# Mutations at the interface of a minibinder and a Lactococcus prophage protein

The target was a prophage protein from Lactococcus.

Target sequence: MGRQELLEYLLREIEKCGFEIFAVDILPIPAAVNVDKKLMIYNFKEASPFEIAHELIHILNKDNHRGEYFDAINPQEVRANHEALLLLWEIFEANGGTYEYFNVFVDTTDAPFELAYSIISKEYSEMHDYIVDYISYFNVLESVNIYTRIAS

Starting binder sequence: MEYSVEDLMAKVERILRENGDEFPSIRIAANIVAYALAYDREGAARVVDRALAAAGFSEEEREKYGEQLLAVVLQVREEVRRERQ

Folding the sequences together gives this model.
């Protein structure tokens, strides 16, 4: 499943939850949701599948508009990140994805690499050494930058 | 239901016109209104003001346009609520 197809799938799941979705394009924001009002806002030029999945998790867990704080250490936000990764990984596997294609998963979803790695690799420790070797080529700084954007 | 930025622009332009108000860019207004929809009234006022500042509006412009756009936010919220029914 490509990036655009994945975005559309996640947005459709949000619509199925009874949400009104507002697409915007100028001001950069994370995707944002108000669960009580059943409203979702996203920037269609910048939103990643990970950011949309994060908001879908808040919807499914009925988290009462906690996104107002945008605090990465907030337990609801930490849980939403972890559950979003698990949801996205399930979708990846359902579409023929395997741990051998972990880099494709990260590139498709824009999930924070370190978070995805820590969560997904626990069950695939053999692949841990393989992925570490691959990453030594491709710029750990870029992964940190992505993680910082999502946390804000 | 998904509202495109063009759908929002149409709503915002109509409401501004009905209120006798003018705003320099309907697309910027639509983006600001969309961001503010997720907040209660007090939060929406803060988001509108901060978004106007980020878009380069002066303090005087922010006071004027902030009131105009907050009124639009509240009306769009009501219309969306009604359309859901």
């Amino acid at each position: 499943m490509g990036r655009q197809e994945l975005l559309e799938y996640l947005l459709r799941e949000i619509e199925k939850c009874g949400f009104e979705i507002f697409a915007v394009d100028i001001l950069p924001i994370p995707a944002a949701v108000n669960v009580d009002k059943k409203l979702m806002i996203y920037n269609f030029k910048e939103a990643s599948p990970f950011e949309i999945a994060h908001e879908l998790i808040h919807i499914l867990n009925k988290d009462n508009h906690r996104g107002e704080y945008f605090d990465a250490i907030n337990p609801q936000e930490v849980r939403a990140n972890h559950e979003a990764l698990l949801l996205l990984w399930e979708i990846f596997e359902a579409n023929g994805g395997t741990y051998e294609y972990f880099n494709v998963f990260v590139d498709t979803t824009d999930a924070p690499f370190e978070l995805a790695y820590s969560i997904i690799s626990k069950e695939y420790s053999e692949m841990h050494d393989y992925i570490v070797d691959y990453i030594s080529y491709f710029n750990v700084l870029e992964s940190v930058n992505i993680y910082t954007r999502i946390a804000s | 239901m998904e509202y495109s930025v063009e759908d929002l622009m149409a709503k915002v332009e109509r409401i501004l016109r009905e209120n006798g108000d003018e705003f320099p860019s309907i697309r910027i207004a639509a983006n600001i209104v969309a961001y503010a929809l997720a907040y209660d009234r007090e939060g929406a006022a803060r988001v509108v003001d901060r978004a106007l500042a980020a878009a380069g509006f002066s303090e005087e412009e922010r006071e004027k346009y902030g009131e105009q756009l907050l009124a639009v936010v509240l009306q769009v919220r009501e219309e969306v609520r009604r359309e859901r029914q």

All structures and outcomes were computed rather than measured, with each effect derived by comparing predicted interfaces.

## The N-terminal strand, helix 2 and the adjoining loop

As a result of Y3E, predicted affinity fell below that of the starting design, which served as the baseline. Binder Tyr3 had rested against target Glu20 and Phe22 while pairing its backbone with Ile21 and Ala23. The candidate could not be placed reliably, so any cause was uncertain, but an acid beside target Glu20 was plausibly a poor substitute for an aromatic ring.

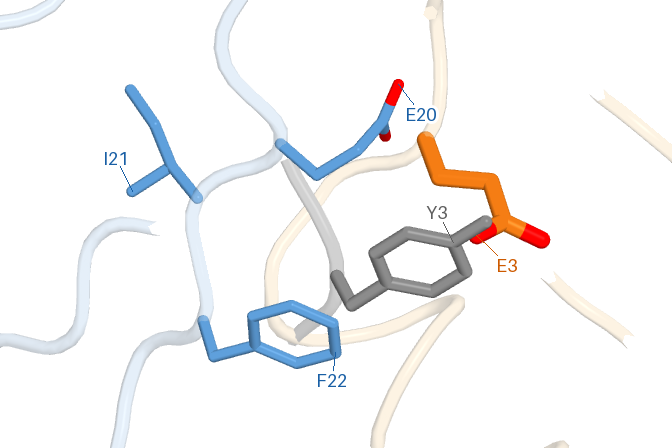
Y3E laid onto the baseline pose, with the old side chain in gray, the new one in orange, and target Glu20, Ile21 and Phe22 in blue. The close-ups each come from a single predicted structure, whose polar contacts are dashed; the text counts only contacts that most of the models share.

With A38M in place, predicted binding was far stronger, and this candidate became the baseline. In helix 2, binder Ala38 had offered only a backbone hydrogen bond to target Asn34. Methionine kept that bond and reached target Ala32, Leu39, Met40 and Ile41, apparently filling a hydrophobic site that a methyl group had left open.

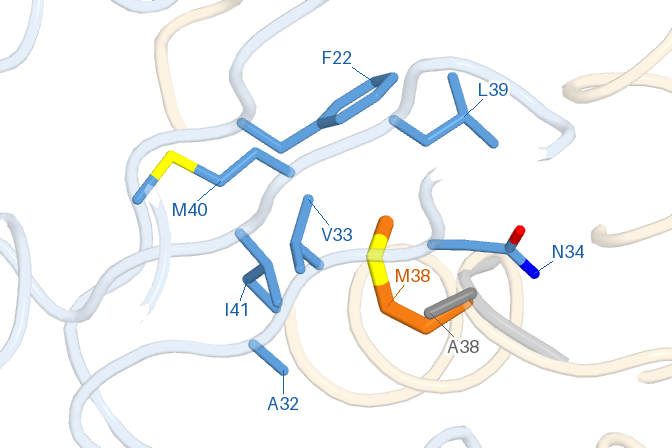
A38M with target Ala32, Asn34, Leu39, Met40 and Ile41.

D40K on the binder brought predicted binding down and was not retained. Loop residue Asp40 had no consistent target partner, and lysine only grazed target Lys37, while binder Val80 lost contact with target Glu20. Repulsion between the two lysines may have contributed.

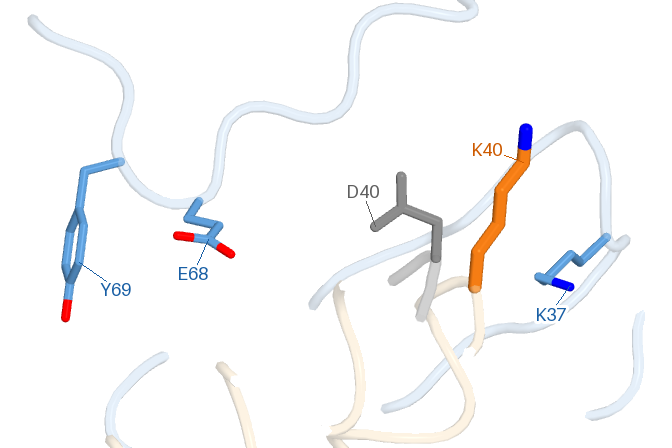
D40K with target Lys37, Glu68 and Tyr69.

As a result of N31M, much predicted affinity was lost. Binder Asn31, in helix 2, had lain against target Val24, Ile26 and Leu27, hydrogen bonding to the Asp25 side chain and the backbone of Asp25 and Ile26. No dependable pose emerged for the candidate, although the inability of methionine to replace those bonds offered a likely explanation.

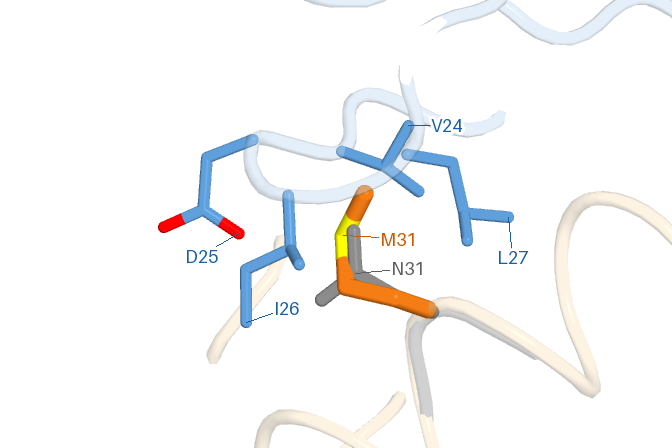
N31M laid onto the baseline pose beside target Val24, Asp25, Ile26 and Leu27.

With E2M in place, modelled binding was stronger, and the mutation joined A38M in the baseline. In the binder strand, Glu2 had contacted target Ile21, Ala23 and Tyr42 but sat near the like charge of Glu15. Methionine gave up a hydrogen bond to target Tyr42 and settled against Leu11, Arg12, Glu15 and Ile21, suggesting both relief of repulsion and useful nonpolar contact. The backbone of binder Met1 also gained a hydrogen bond to target Glu15.

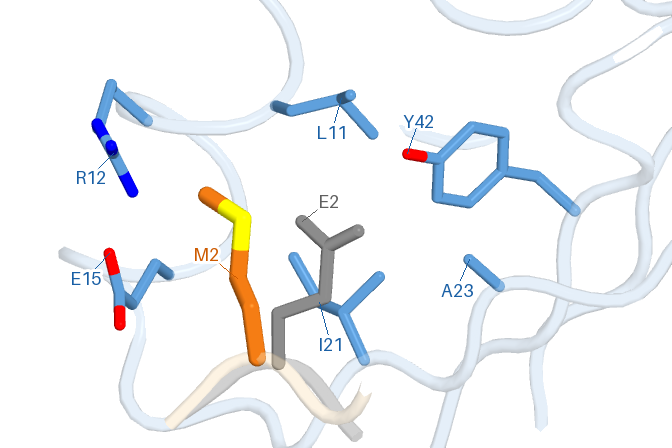
E2M with target Leu11, Arg12, Glu15, Ile21 and Tyr42.

## Helix 2 at the target's Asp25 loop and Phe22

M2N+N31W on the binder sent predicted binding far below the baseline. Binder Asn2 exchanged the methionine's packing for a hydrogen bond to target Glu15. Binder Trp31 leaned on target Ile26, Leu27 and Pro28 but made none of the hydrogen bonds of Asn31, and binder Met1 lost its backbone pairing with target Phe19. The cost could not be assigned to either mutation alone.

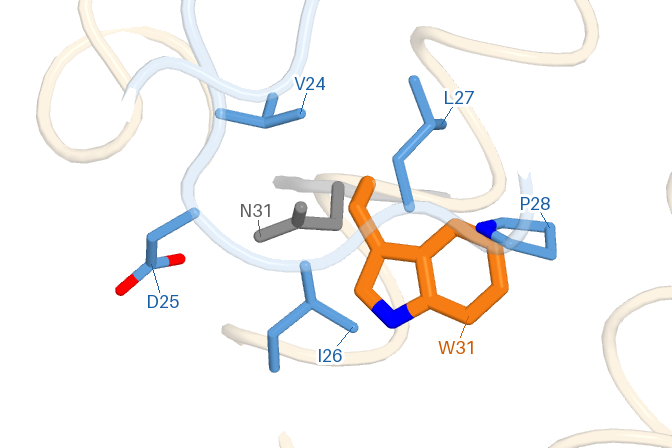
N31W with target Asp25, Ile26, Leu27 and Pro28.

As a result of N31Y, predicted affinity dropped sharply. The candidate had no reliable placement in which to examine what replaced the bonds from binder Asn31 to target Asp25 and Ile26. Together with N31M, it suggested that this loop needed a compact amide to engage its backbone, a role that added bulk could not fill.

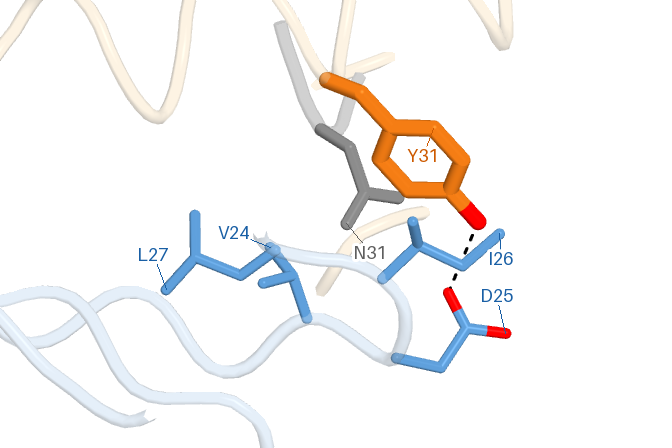
N31Y with target Val24, Asp25, Ile26 and Leu27.

With R27L in place, computed binding was weaker than for the baseline. Binder Arg27, in helix 2, had touched target Asp25 and Ile26 and formed a salt bridge with the aspartate. Leucine retained only the Ile26 contact, which pointed to the lost charge pair as the cause.

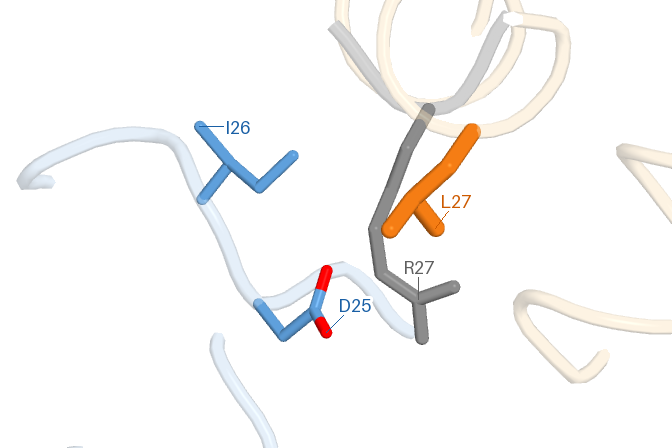
R27L with target Asp25 and Ile26.

L37E on the binder lowered predicted binding greatly. Leu37 of helix 2 had packed against target Phe22, whereas glutamate merely brushed target Lys37 and Leu39. Binder Ala34 came into contact with Phe22, but binder Met2 lost its hold on target Leu11, Arg12 and Glu15. A carboxylate was probably ill suited to covering the aromatic ring.

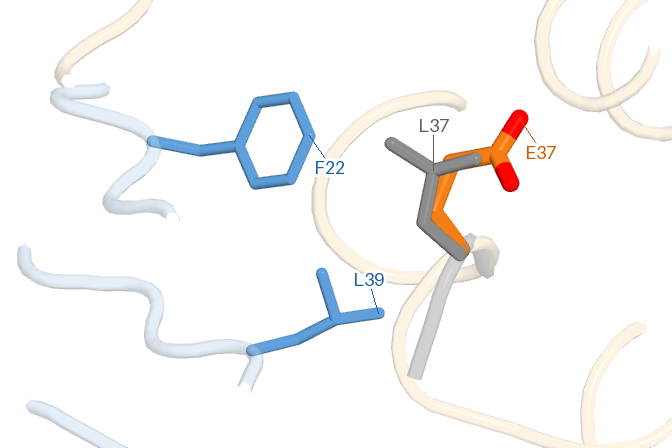
L37E with target Phe22 and Leu39.

## The paired strand and its neighboring helices

As a result of M2R+Y35V, predicted affinity was neither gained nor lost, and the baseline was kept. Binder Arg2 formed salt bridges with target Glu8 and Glu15 while still lying against Leu11 and Ile21. In helix 2, binder Tyr35 had spanned target Leu27, Ile29 and Ile41, of which valine reached only Ile41. The mutations may each have been neutral or may have offset one another.

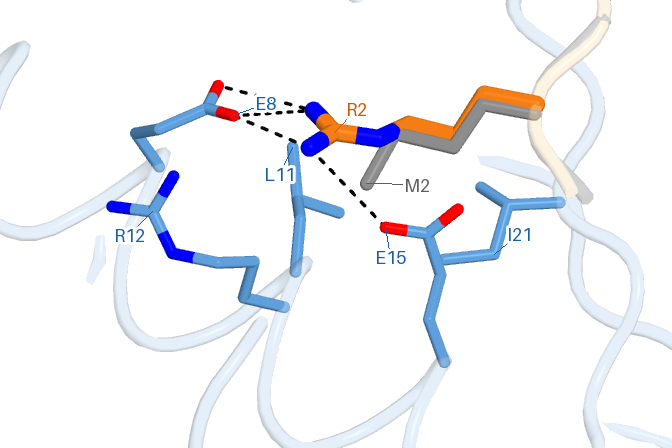
M2R with target Glu8, Leu11, Glu15 and Ile21.

With M1S+Y3L in place, modelled binding was far weaker. Both binder positions kept their backbone pairing, and Ser1 hydrogen bonded to target Glu20. Leu3 still touched target Phe22 but lacked the tyrosine's contact with Glu20, while binder Leu8 parted from Phe22 and binder Met2 from target Arg12. Strand pairing alone therefore seemed insufficient, although neither mutation was isolated.

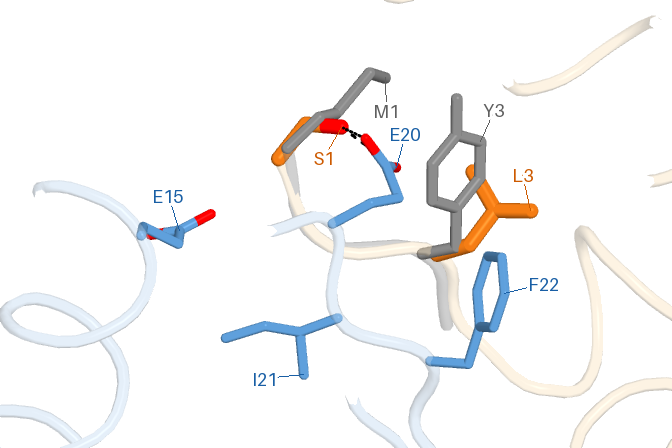
M1S+Y3L with target Glu15, Glu20, Ile21 and Phe22.

Y35E on the binder left predicted binding about level and was not carried forward. Glutamate lay against target Leu27 and Pro28, where tyrosine had met Leu27, Ile29 and Ile41, and binder Met38 lost its packing with target Val33 and Asn34. The tolerance suggested that the aromatic ring was dispensable despite its hydrophobic contacts.

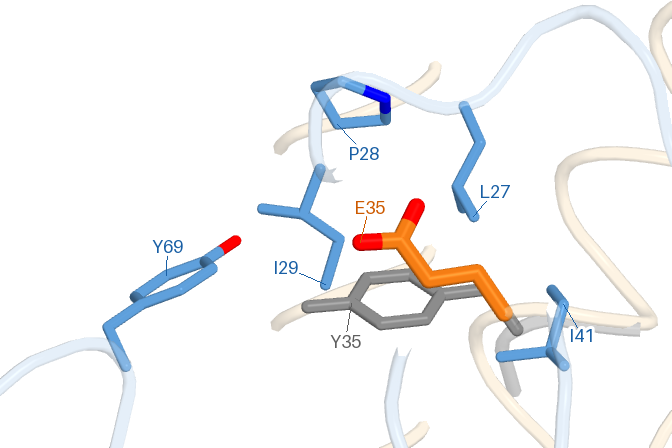
Y35E with target Leu27, Pro28, Ile29 and Ile41.

As a result of L8K, a large loss of affinity was predicted. Like Leu8 in binder helix 1, lysine touched target Phe22, and it added a salt bridge to Glu20. However, the binder shifted: its Met1 lost backbone bonds to target Glu15, Phe19 and Ile21, and its Arg27 approached the like charge of target Lys45. The new salt bridge apparently did not compensate for the disturbed strand.

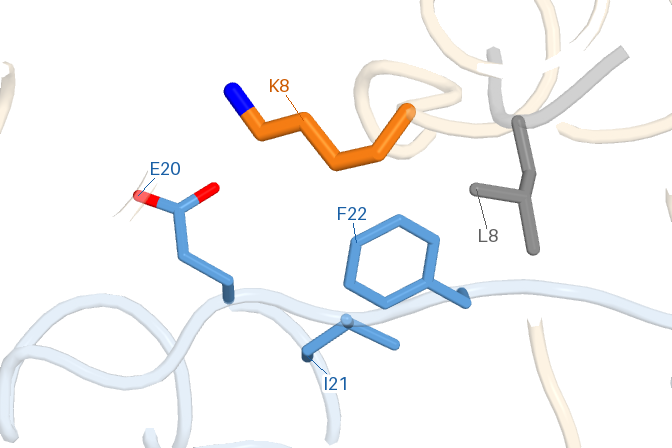
L8K with target Glu20, Ile21 and Phe22, the baseline binder laid onto the new pose.

With R27Y in place, predicted binding was weaker than for the baseline. Tyrosine touched and hydrogen bonded to target Asp25 but lacked the arginine's salt bridge and its contact with target Ile26. As with R27L, the result was consistent with a preference for positive charge opposite Asp25.

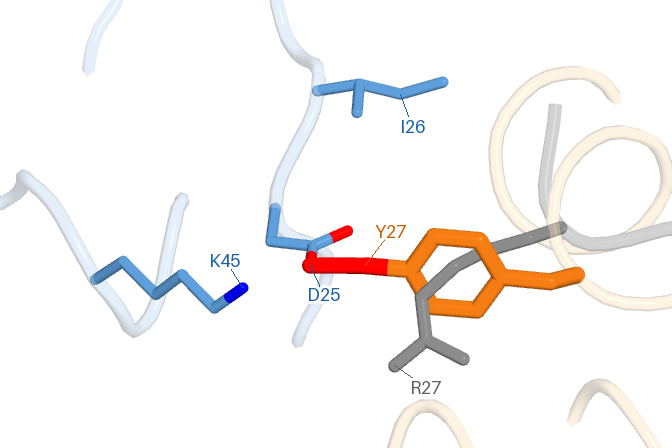
R27Y with target Asp25, Ile26 and Lys45.

## The target strands around Ala32 and Leu39

M2F+M38Y on the binder drove predicted binding far down. Binder Phe2 lay against target Ile21 and Tyr42, no longer reaching Leu11 or Arg12. Binder Tyr38 touched only target Ile41, whereas methionine had also covered Ala32, Val33, Asn34, Leu39 and Met40. Binder Arg84 lost its bonds to the backbone of target Lys37 and Lys38. The tyrosine may have been too bulky for its site, but M2F could also have contributed.

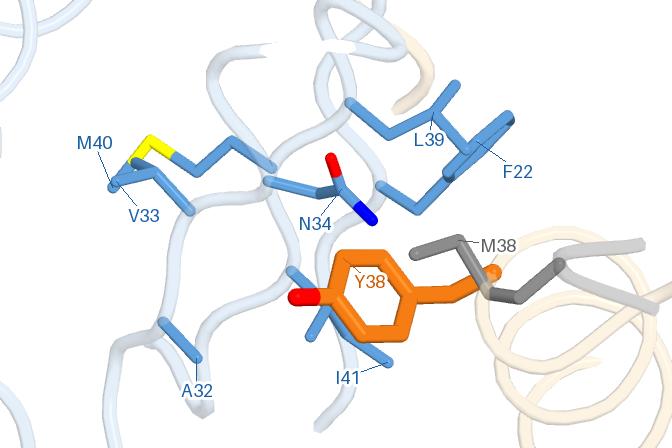
M38Y with target Ala32, Asn34, Leu39 and Ile41, the baseline binder laid onto the new pose.

As a result of M38D, computed affinity fell steeply. Binder Asp38 kept the backbone hydrogen bond to target Asn34, but its packing shrank to Asn34 and Leu39, and binder Arg84 lost its bond to the target Lys37 backbone. A short, charged side chain probably left the hydrophobic site underfilled and was costly to remove from water.

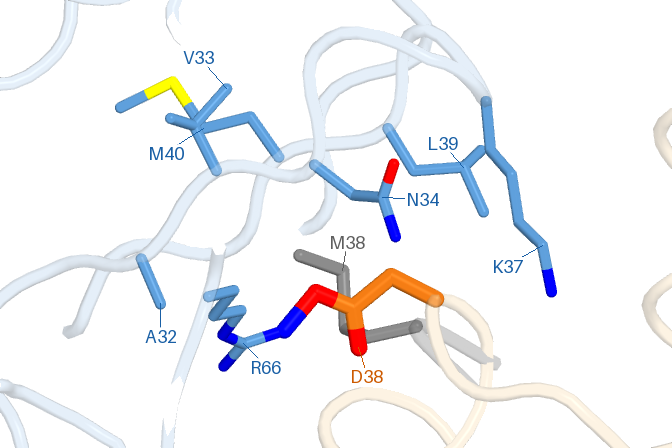
M38D with target Ala32, Val33, Asn34, Leu39 and Met40.

With M38L+R84N in place, predicted binding was stronger, and both mutations were retained. Binder Leu38 kept the backbone bond to target Asn34 and nestled against Ala32, Asn34, Leu39 and Ile41, though not Val33 or Met40. In helix 4, binder Asn84 hydrogen bonded to target Glu20, giving up the arginine's salt bridge there and its bonds to the Lys37 and Lys38 backbone. Binder Asn31 gained a bond to the target Leu27 backbone. The contacts did not clearly explain the gain, and neither mutation could be credited alone.

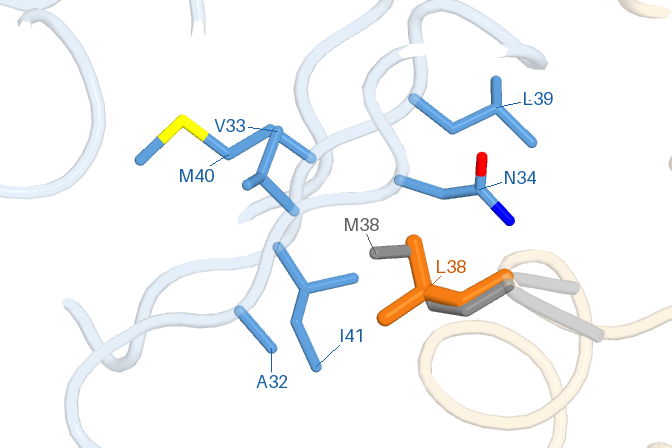
M38L with target Ala32, Asn34, Leu39 and Ile41.

## The whole interface

The best design overall carried E2M+M38L+R84N. It was predicted to bind far more strongly than the starting design, and its interface was modelled with confidence.

Final binder sequence: MMYSVEDLMAKVERILRENGDEFPSIRIAANIVAYALLYDREGAARVVDRALAAAGFSEEEREKYGEQLLAVVLQVREEVRRENQ

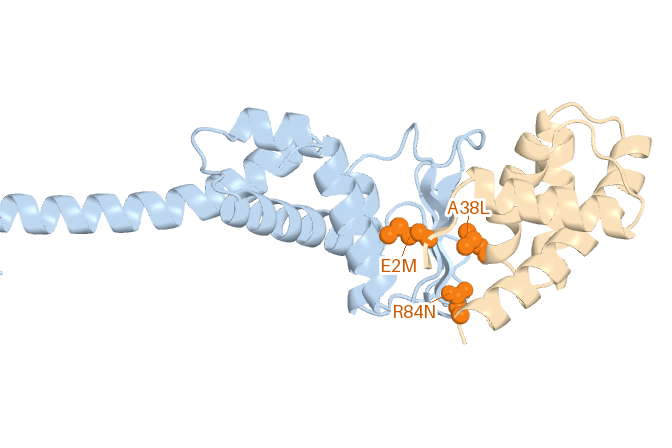
The final complex, with the target in pale blue, the binder in pale orange and the side chains that differ from the start as orange spheres.

The predictions favored a binder whose N-terminal backbone paired with target Phe19, Ile21 and Ala23, and whose Tyr3, Leu8 and Leu37 surrounded target Phe22. They also favored methionine or leucine at binder position 38 against target Ala32, Leu39 and Ile41, and methionine over glutamate at position 2, near target Glu15. The target's Asp25 loop was best served by polar partners, the amide of binder Asn31 and the positive charge of Arg27. Binder position 35 was permissive, and asparagine was accommodated at 84 alongside Leu38.

The changes to avoid on the binder, according to the predictions, were glutamate at 3 or 37, lysine at 8 or 40, aspartate at 38, large nonpolar or aromatic side chains at 31, and loss of the positive charge at 27.